The target is a bacterial 2Fe-2S ferredoxin-type domain-containing protein.

Target sequence: MNGQGKQNAYIAMTQMTDGSIIVELARSGLTLTVPPGESILDAVRAAGIAATSNCEQGTCGACEVTVLAGVPDHFDAVLSPKDRAAGKTMMICCSGALSERLVLDL

Starting minibinder sequence: PPLSPAVQREISSVKEIFRERYEDVKEELDSNPDLSPEERRELVNAAKRMLRRVKMLFRKILERHGYSEDDLLDVMAEIFEEHPDLPDILQQQ

Folding the sequences together gives this model.
């Protein structure tokens, strides 16, 4: 493993940060702030809301939820390009948001 | 300890998602002469978001199986080794 790869990985691990995502759970009536580096799935579970998962890597589809509002930032291997563009569902184990806020059917 | 075969498979699954999505960004940056500075910045930001997703997923996989932040550094380094143009893209403003 070369030294440039390690140095670049170190920079990514220490200096690349994300903003928080606001996630409204429409059925539960809760609004969550998902902190940087945390999945939406983990935040939903930390709030005590049941959410289905299996692989948690974006490959099985078990964590798919309906998006009622907002724009997902997809990082799955389940949805078609058309369905990703439509933004009507997302894999909450791996995907984020392009919008500041998402409203999910949870 | 070395990553178990099962953990290696999980890591590889995440790498494959990254490869597919990153290739789309790279193709657009390389082949579209009409990109505005803002559009170029948005593509660079997309690559940064993808890499943050990869970091999150790798960390979850490794922590769940008792591996360390040093192991996270190693698998993140593999991303940069497999995509040698990535550091240059990330430095674009």
């Amino acid at each position: 493993m070369n030294g440039q790869g390690k140095q670049n990985a170190y920079i990514a691990m220490t200096q690349m940060t994300d903003g928080s995502i606001i996630v409204e759970l429409a059925r539960s009536g809760l609004t969550l702030t998902v902190p940087p580096g945390e999945s939406i799935l983990d935040a939903v579970r930390a709030a005590g809301i049941a959410a289905t998962s299996n692989c948690e890597q974006g490959t099985c589809g078990a964590c798919e939820v309906t998006v009622l509002a907002g724009v997902p930032d997809h990082f799955d291997a389940v949805l078609s390009p058309k369905d990703r563009a439509a933004g009507k569902t997302m894999m909450i184990c791996c995907s984020g948001a392009l919008s500041e806020r998402l409203v999910l059917d949870l | 300890p070395p990553l178990s075969p099962a953990v290696q498979r999980e890591i590889s699954s995440v790498k494959e998602i990254f490869r597919e999505r990153y290739e789309d960004v790279k193709e657009e940056l390389d082949s579209n002469p009409d990109l505005s500075p803002e559009e170029r910045r948005e593509l660079v930001n997309a690559a940064k978001r993808m890499l943050r997703r990869v970091k999150m997923l790798f960390r979850k996989i490794l922590e769940r199986h008792g591996y360390s932040e040093d192991d996270l550094l190693d698998v993140m380094a593999e991303i940069f080794e497999e995509h040698p143009d990535l550091p240059d893209i990330l430095q674009q403003q």

All structures and effects on binding described here were computed, and none was measured in an experiment.

## Step 1

Lys60Arg in binder helix 2, with Leu72Asn and Phe80Ile in helix 3, was predicted to diminish binding sharply relative to the starting design. Arg60 kept the lysine's salt bridges to target Asp42 and Glu56 and added backbone hydrogen bonds. However, Asn72 lost the packing against target Met13, and Ile80 reached only target Ala9, where phenylalanine had also covered Asn8 and Ala12. Poorer hydrophobic coverage of this target helix probably outweighed the new bonds. The starting sequence remained the working design.

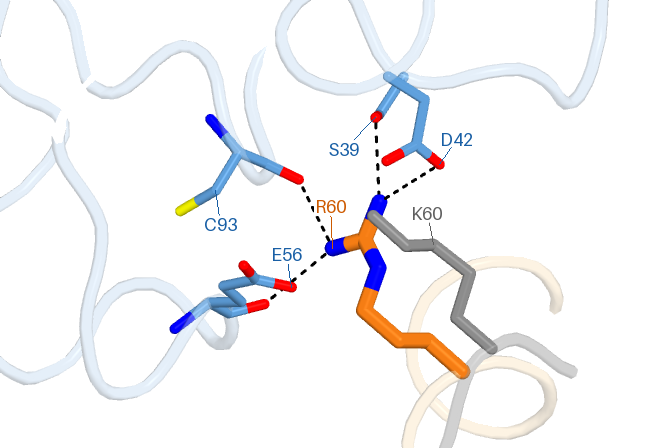
Lys60Arg is shown with the old side chain in gray, the new in orange, and target Ser39, Asp42, Glu56 and Cys93 in blue. These views use one predicted model apiece and draw its polar contacts as dashes; the text follows the consensus of the predictions, so the two can differ.

## Step 2

With Glu10Gln and Ile17Asn in helix 1 and Glu78Arg in helix 3, predicted binding was essentially unchanged. Gln10 hydrogen-bonded to target Gln57 as glutamate had, so that contact needed no charge. Asn17 exchanged packing along target Phe75, Asp76 and Ala77 for a hydrogen bond to the Phe75 backbone, perhaps an even trade. Binder position 78 had little contact to lose. The mutations were not kept.

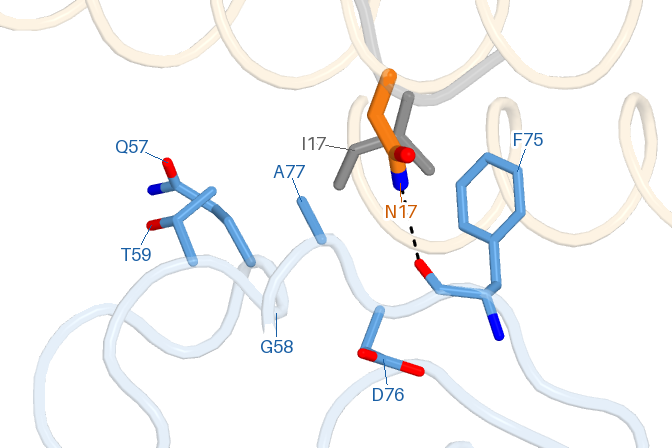
Ile17Asn is shown with target Gln57, Phe75, Asp76 and Ala77.

## Step 3

Met50Ile and Leu57Ile in helix 2, with Ala77Leu in helix 3, gave a predicted loss. Both isoleucines still lay against target Phe75. Binder Ala77 had fitted against target Met1, Gly5 and Lys6, whereas the bulkier leucine only grazed the surface, and binder Arg53 lost its salt bridge to target Asp18. A poorer fit at 77 or altered branching at 57 could have been responsible. The working design stayed as it was.

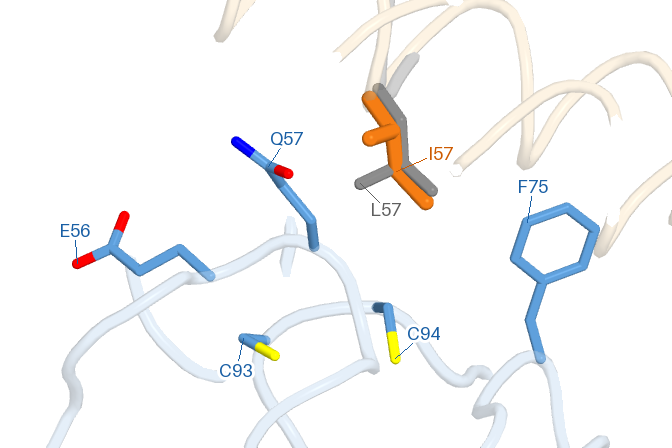
Leu57Ile is shown with target Gln57, Phe75 and Cys94.

## Step 4

Arg52Ala and Arg64Asp in helix 2, together with Phe80Leu in helix 3, greatly reduced predicted binding. The arginines' salt bridges, to target Asp18 and Glu56 respectively, both disappeared, and Asp64 brought a negative charge to a position that had faced an acidic residue. Leu80 retained the phenylalanine's partners but offered them less surface. Any of these changes may have contributed, and all were discarded.

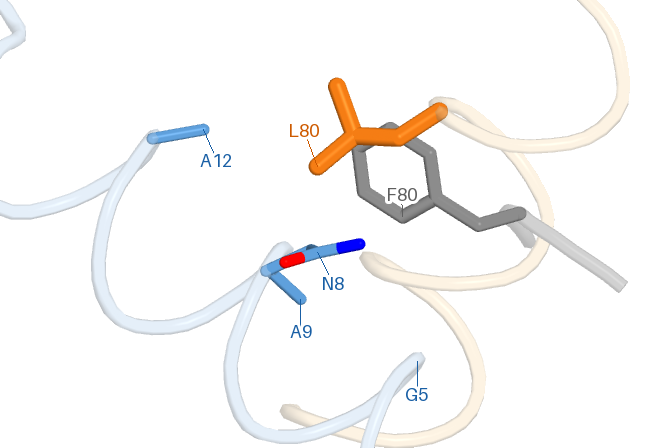
Phe80Leu is shown with target Gly5, Asn8, Ala9 and Ala12.

## Step 5

Met50Gly in helix 2, plus Ala77Gln and Glu81Leu in helix 3, left predicted binding about the same. Gly50 gave up most contact with target Phe75, and Leu81 could not hydrogen-bond to the backbone of target Asn2, suggesting that neither interaction was essential. Gln77 still rested on target Gly5 and Lys6, so a larger side chain could fit there. The set was not carried forward.

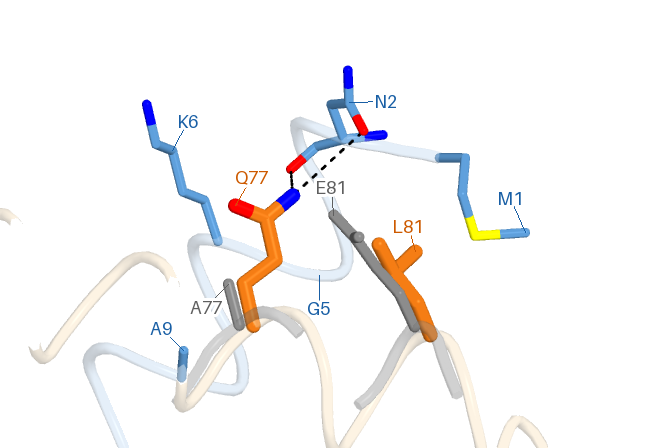
Ala77Gln and Glu81Leu are shown with target Met1, Asn2, Gly5 and Lys6.

## Step 6

Ile17Lys in helix 1, combined with Met76Phe and Phe80Asn in helix 3, produced a large predicted loss. Lys17 preserved the isoleucine's packing and added hydrogen bonds to the target backbone. In contrast, neither Phe76 nor Asn80 held a stable contact, where their predecessors had covered the patch around target Ala9. Small alanine side chains leave a surface suited to hydrophobic packing, so uncovering it was the likelier cause. The variant was dropped.

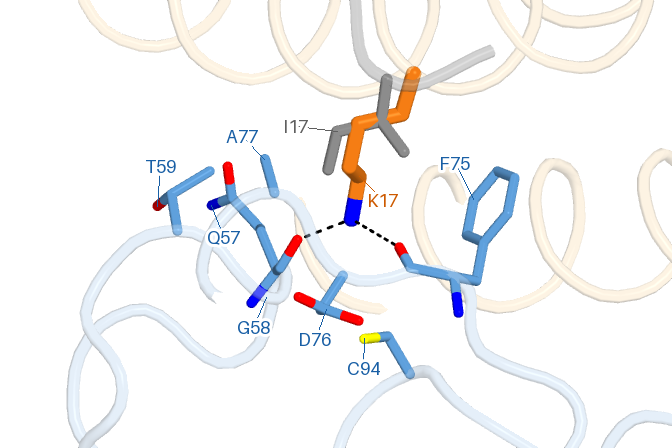
Ile17Lys is shown with target Gln57, Phe75, Asp76 and Ala77.

## Step 7

Arg49Met and Leu57Gly in helix 2, with Ala77Asn in helix 3, were predicted to diminish binding severely. The variant could not be placed reliably on the target, so its contacts were unknown. Methionine could not replace the salt bridge from binder Arg49 to target Asp73. Glycine removed a side chain that had lain against target Phe75 and Cys94, and may also have loosened the helix. The working design was retained.

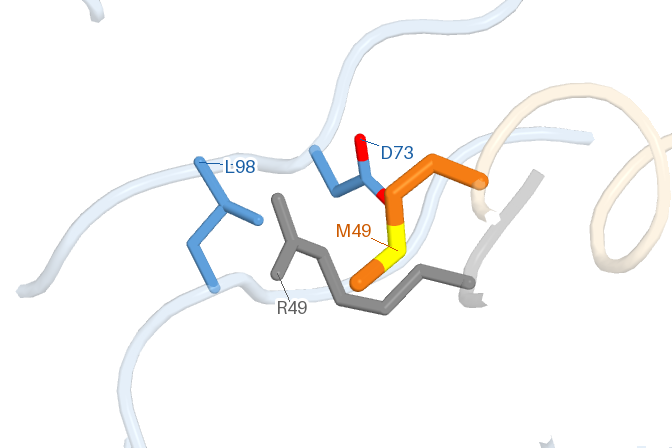
Arg49Met is shown with target Asp73 and Leu98.

## Step 8

After Ile17Ser, Ile61Leu and Leu72Phe, in helices 1, 2 and 3 respectively, predicted binding was reduced. Leu61 and Phe72 kept the contacts with target Gln57 and Met13, while the small Ser17 reached only target Phe75. Binder Glu10 also lost its hydrogen bond to target Gln57. The contacts did not single out a cause, and the mutations were set aside.

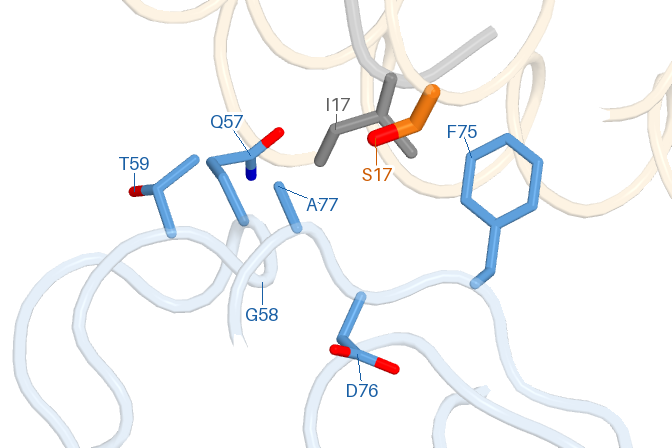
Ile17Ser is shown with target Gln57, Phe75, Asp76 and Ala77.

## Step 9

Glu10Gln and Arg21Tyr in helix 1, with Arg53His in helix 2, were predicted to boost binding. Binder Arg21 had formed a salt bridge with target Asp76 but sat close to the positive target Arg84. Tyr21 hydrogen-bonded to that arginine instead and packed along target His74, Phe75 and Asp76. His53 traded a salt bridge with target Asp18 for hydrogen bonds to target Asp73 and the Cys94 backbone, while Gln10 behaved as in step 2.

Relief of charge repulsion and a closer fit to this loop plausibly explained the gain, although no mutation was tested alone. All three entered the working design.

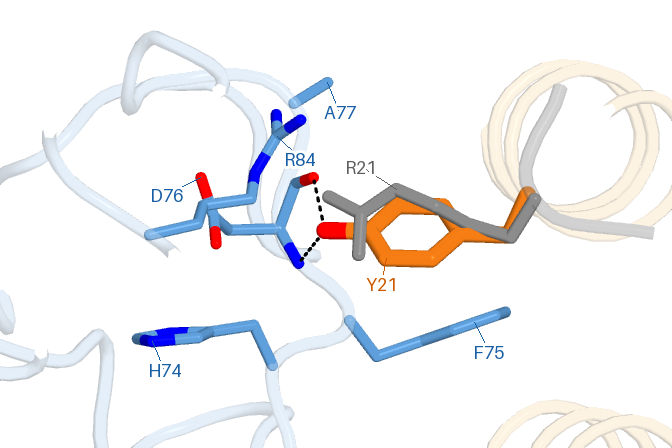
Arg21Tyr is shown with target His74, Phe75, Asp76 and Arg84.

## Step 10

Adding Arg49Tyr in helix 2 and Leu72Glu and Leu73Phe in helix 3 to the new working design brought a large predicted loss. No dependable model of the complex emerged, leaving only the old contacts as clues. Tyrosine lacked the charge that had paired with target Asp73, glutamate put a charge where leucine had met target Met13, and phenylalanine may have crowded the target helix. None was adopted.

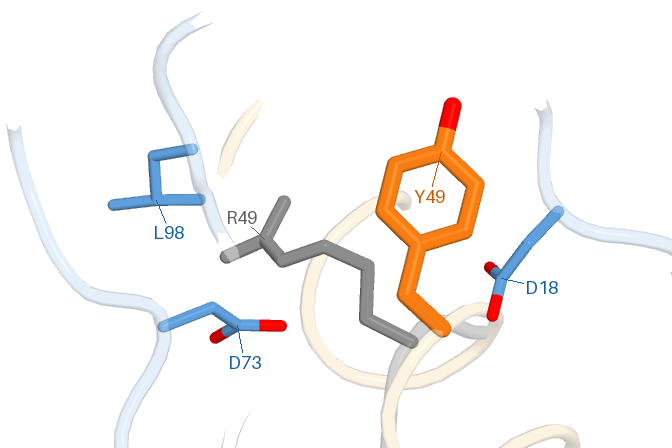
Arg49Tyr, laid onto the earlier design's pose, is shown with target Asp18, Asp73 and Leu98.

## Step 11

Ile17Leu, Val54Trp and Leu73Tyr, one in each of the first three helices, strongly reduced predicted binding. Again the binder's placement was uncertain. Binder Val54 had touched target Phe75, and Leu73 had nestled among target Ala9, Tyr10 and Met13. Large aromatic rings may not have fitted into these already occupied spaces. The working design did not change.

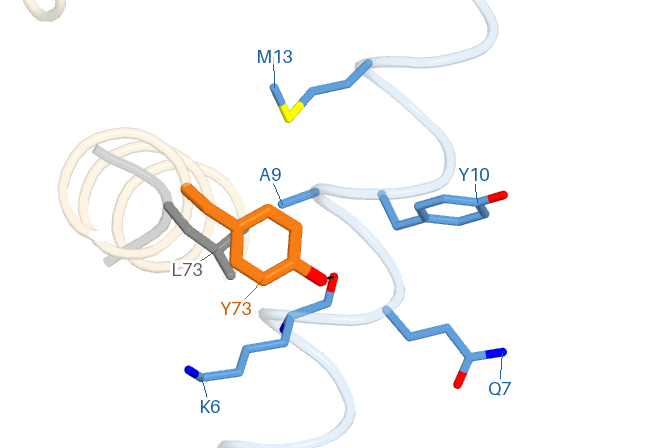
Leu73Tyr is shown with target Lys6, Ala9, Tyr10 and Met13.

## Step 12

Lys48Tyr, Arg52Phe and Arg59Lys, all in helix 2, led to a predicted loss. Tyr48 still touched target Met16, and position 59 had scarcely been involved. Phe52 gave up target Thr17 and the Asp18 salt bridge for contact with target Pro36 and Gly37. Nearby, binder Leu51 left target Met16, and binder Lys55 lost hydrogen bonds to the backbone of target Ala12 and Met13. The rings may therefore have disturbed their neighbors. The set was rejected.

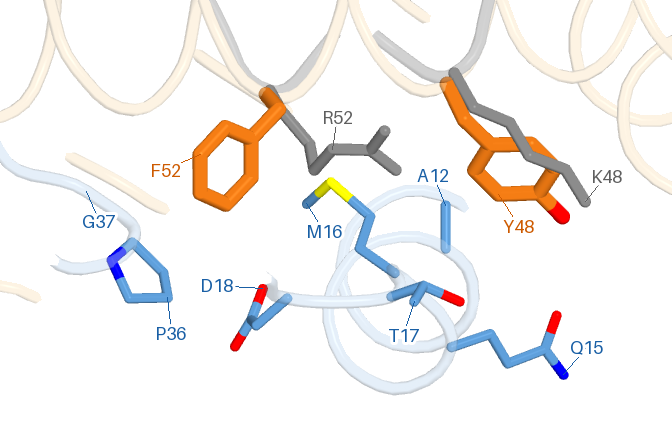
Arg52Phe and Lys48Tyr are shown with target Met16, Thr17, Asp18, Pro36 and Gly37.

## Step 13

Ile17Thr in helix 1, with Met50Ile and Val54Ala in helix 2, gave a predicted gain. All three positions packed against target Phe75 both before and after, but now did so with smaller or more compact side chains. Elsewhere, binder Glu81 gained a hydrogen bond to the backbone of target Asn2 and binder Leu90 reached target Met16, while binder His53 and Lys55 lost some contacts.

Less bulk around the target ring may have let the binder settle more comfortably, though the contacts alone did not establish this. The three mutations joined the working design.

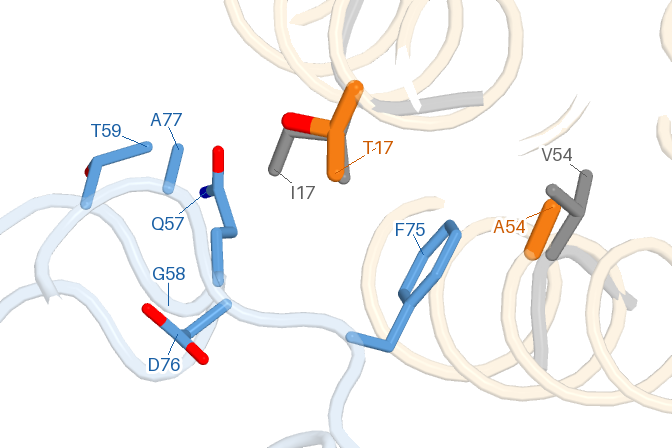
Ile17Thr and Val54Ala are shown with target Gln57, Phe75 and Ala77.

## Step 14

Ser31Asn, Glu81Asn and Asp88Ser, in helices 1, 3 and 4, made no appreciable difference to predicted binding. Binder positions 31 and 88 had no lasting target contact in either form. Asn81 gave up packing against target Met1 but still hydrogen-bonded to target Asn2, consistent with a tolerant edge of the interface. These mutations were left out.

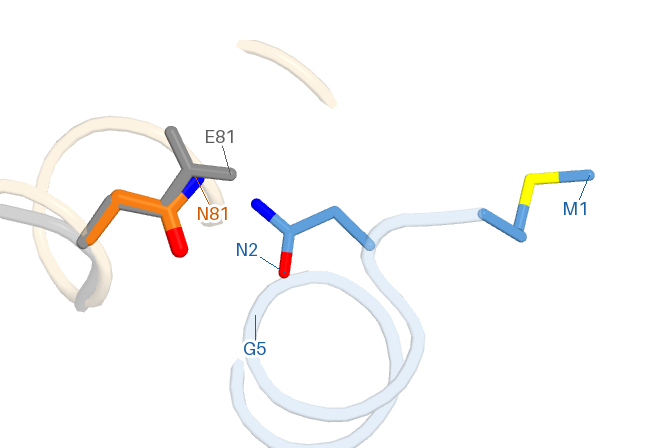
Glu81Asn is shown with target Met1, Asn2 and Gly5.

## Step 15

With Glu20Met, Arg52Glu and Glu81Asn, in helices 1, 2 and 3, predicted binding was roughly unchanged. Met20 and Asn81 only brushed the target. Glu52 kept contact with target Thr17 but lost the Asp18 salt bridge, and several binder residues came away from target Met16. Tolerance of this charge reversal suggested that losing the same bridge did not by itself explain steps 4 and 12. The working design was kept.

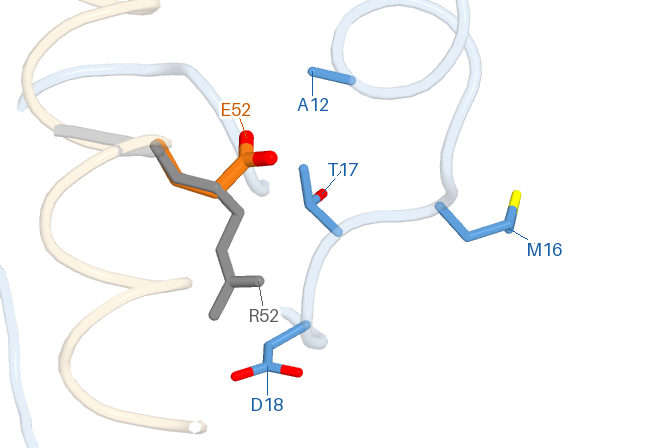
Arg52Glu is shown with target Met16, Thr17 and Asp18.

## Step 16

Arg9Ala and Glu20Met in helix 1, plus Lys48Arg in helix 2, yielded neither a clear predicted gain nor a loss. Binder position 9 made no persistent contact, and Met20 again only skimmed the surface. Arg48 lay against target Met16 as lysine had, which is reasonable for two side chains with long aliphatic stems. Nothing was carried forward.

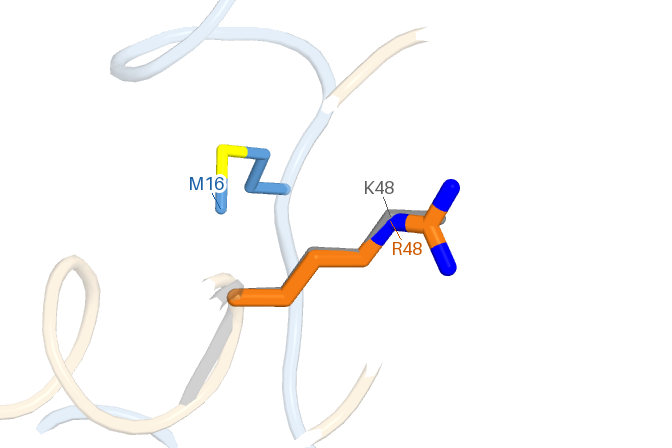
Lys48Arg is shown with target Met16.

## Step 17

Tyr21Arg in helix 1, with Lys48Glu and Lys55Tyr in helix 2, was predicted to diminish binding greatly. Arg21 brought back the like-charge encounter with target Arg84, this time without a salt bridge to target Asp76. Glu48 lost contact with target Met16. Tyr55 packed against the target but lacked the lysine's hydrogen bonds to the backbone of target Ala12 and Met16. Renewed repulsion and these missing bonds were plausible causes, and the variant was discarded.

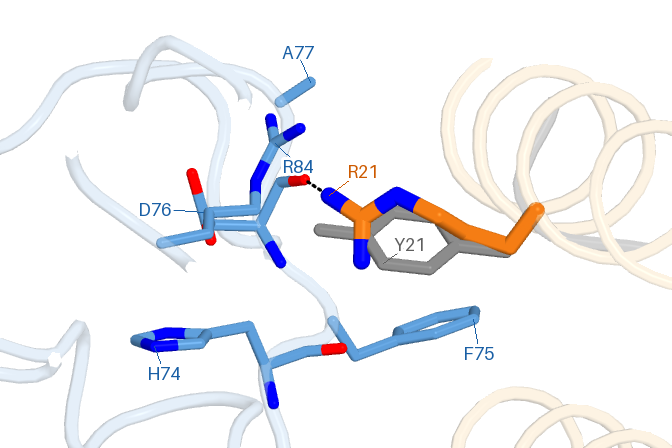
Tyr21Arg is shown with target His74, Phe75, Asp76 and Arg84.

## The design and its lessons

The best design overall came from step 13. It carried Glu10Gln, Ile17Thr, Arg21Tyr, Met50Ile, Arg53His and Val54Ala, with improved predicted binding over the start and a confidently modelled interface.

Final sequence: PPLSPAVQRQISSVKETFREYYEDVKEELDSNPDLSPEERRELVNAAKRILRHAKMLFRKILERHGYSEDDLLDVMAEIFEEHPDLPDILQQQ

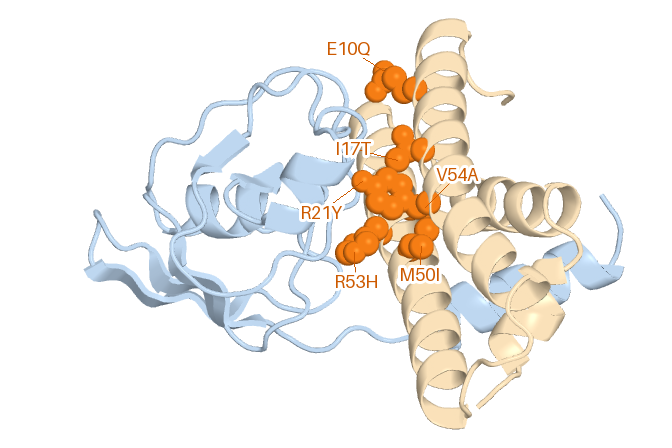
The final complex is shown with the target in pale blue, the binder in pale orange and the side chains that differ from the start as orange spheres.

Because mutations came in groups, preferences at single positions remain inferences. Around target Phe75, the predictions favored neutral, hydrogen-bonding rings at binder positions 21 and 53, compact side chains at 17, 50 and 54, and a retained Leu57. Against the target helix bearing Ala9 and Met13, they favored the binder's hydrophobic Leu72, Leu73, Met76 and Phe80, with Lys55 bonding to the target backbone. They also favored keeping positive charges at binder position 49, facing target Asp73, and at 60 and 64, facing the acidic patch of target Asp42 and Glu56. The charges at binder positions 10, 52 and 81 appeared more dispensable.

The predictions argued against a positive charge beside target Arg84, an acid at binder position 64, glycine at 57, bulky aromatics at 54, 55 or 73, and smaller or polar replacements for Leu72 and Phe80.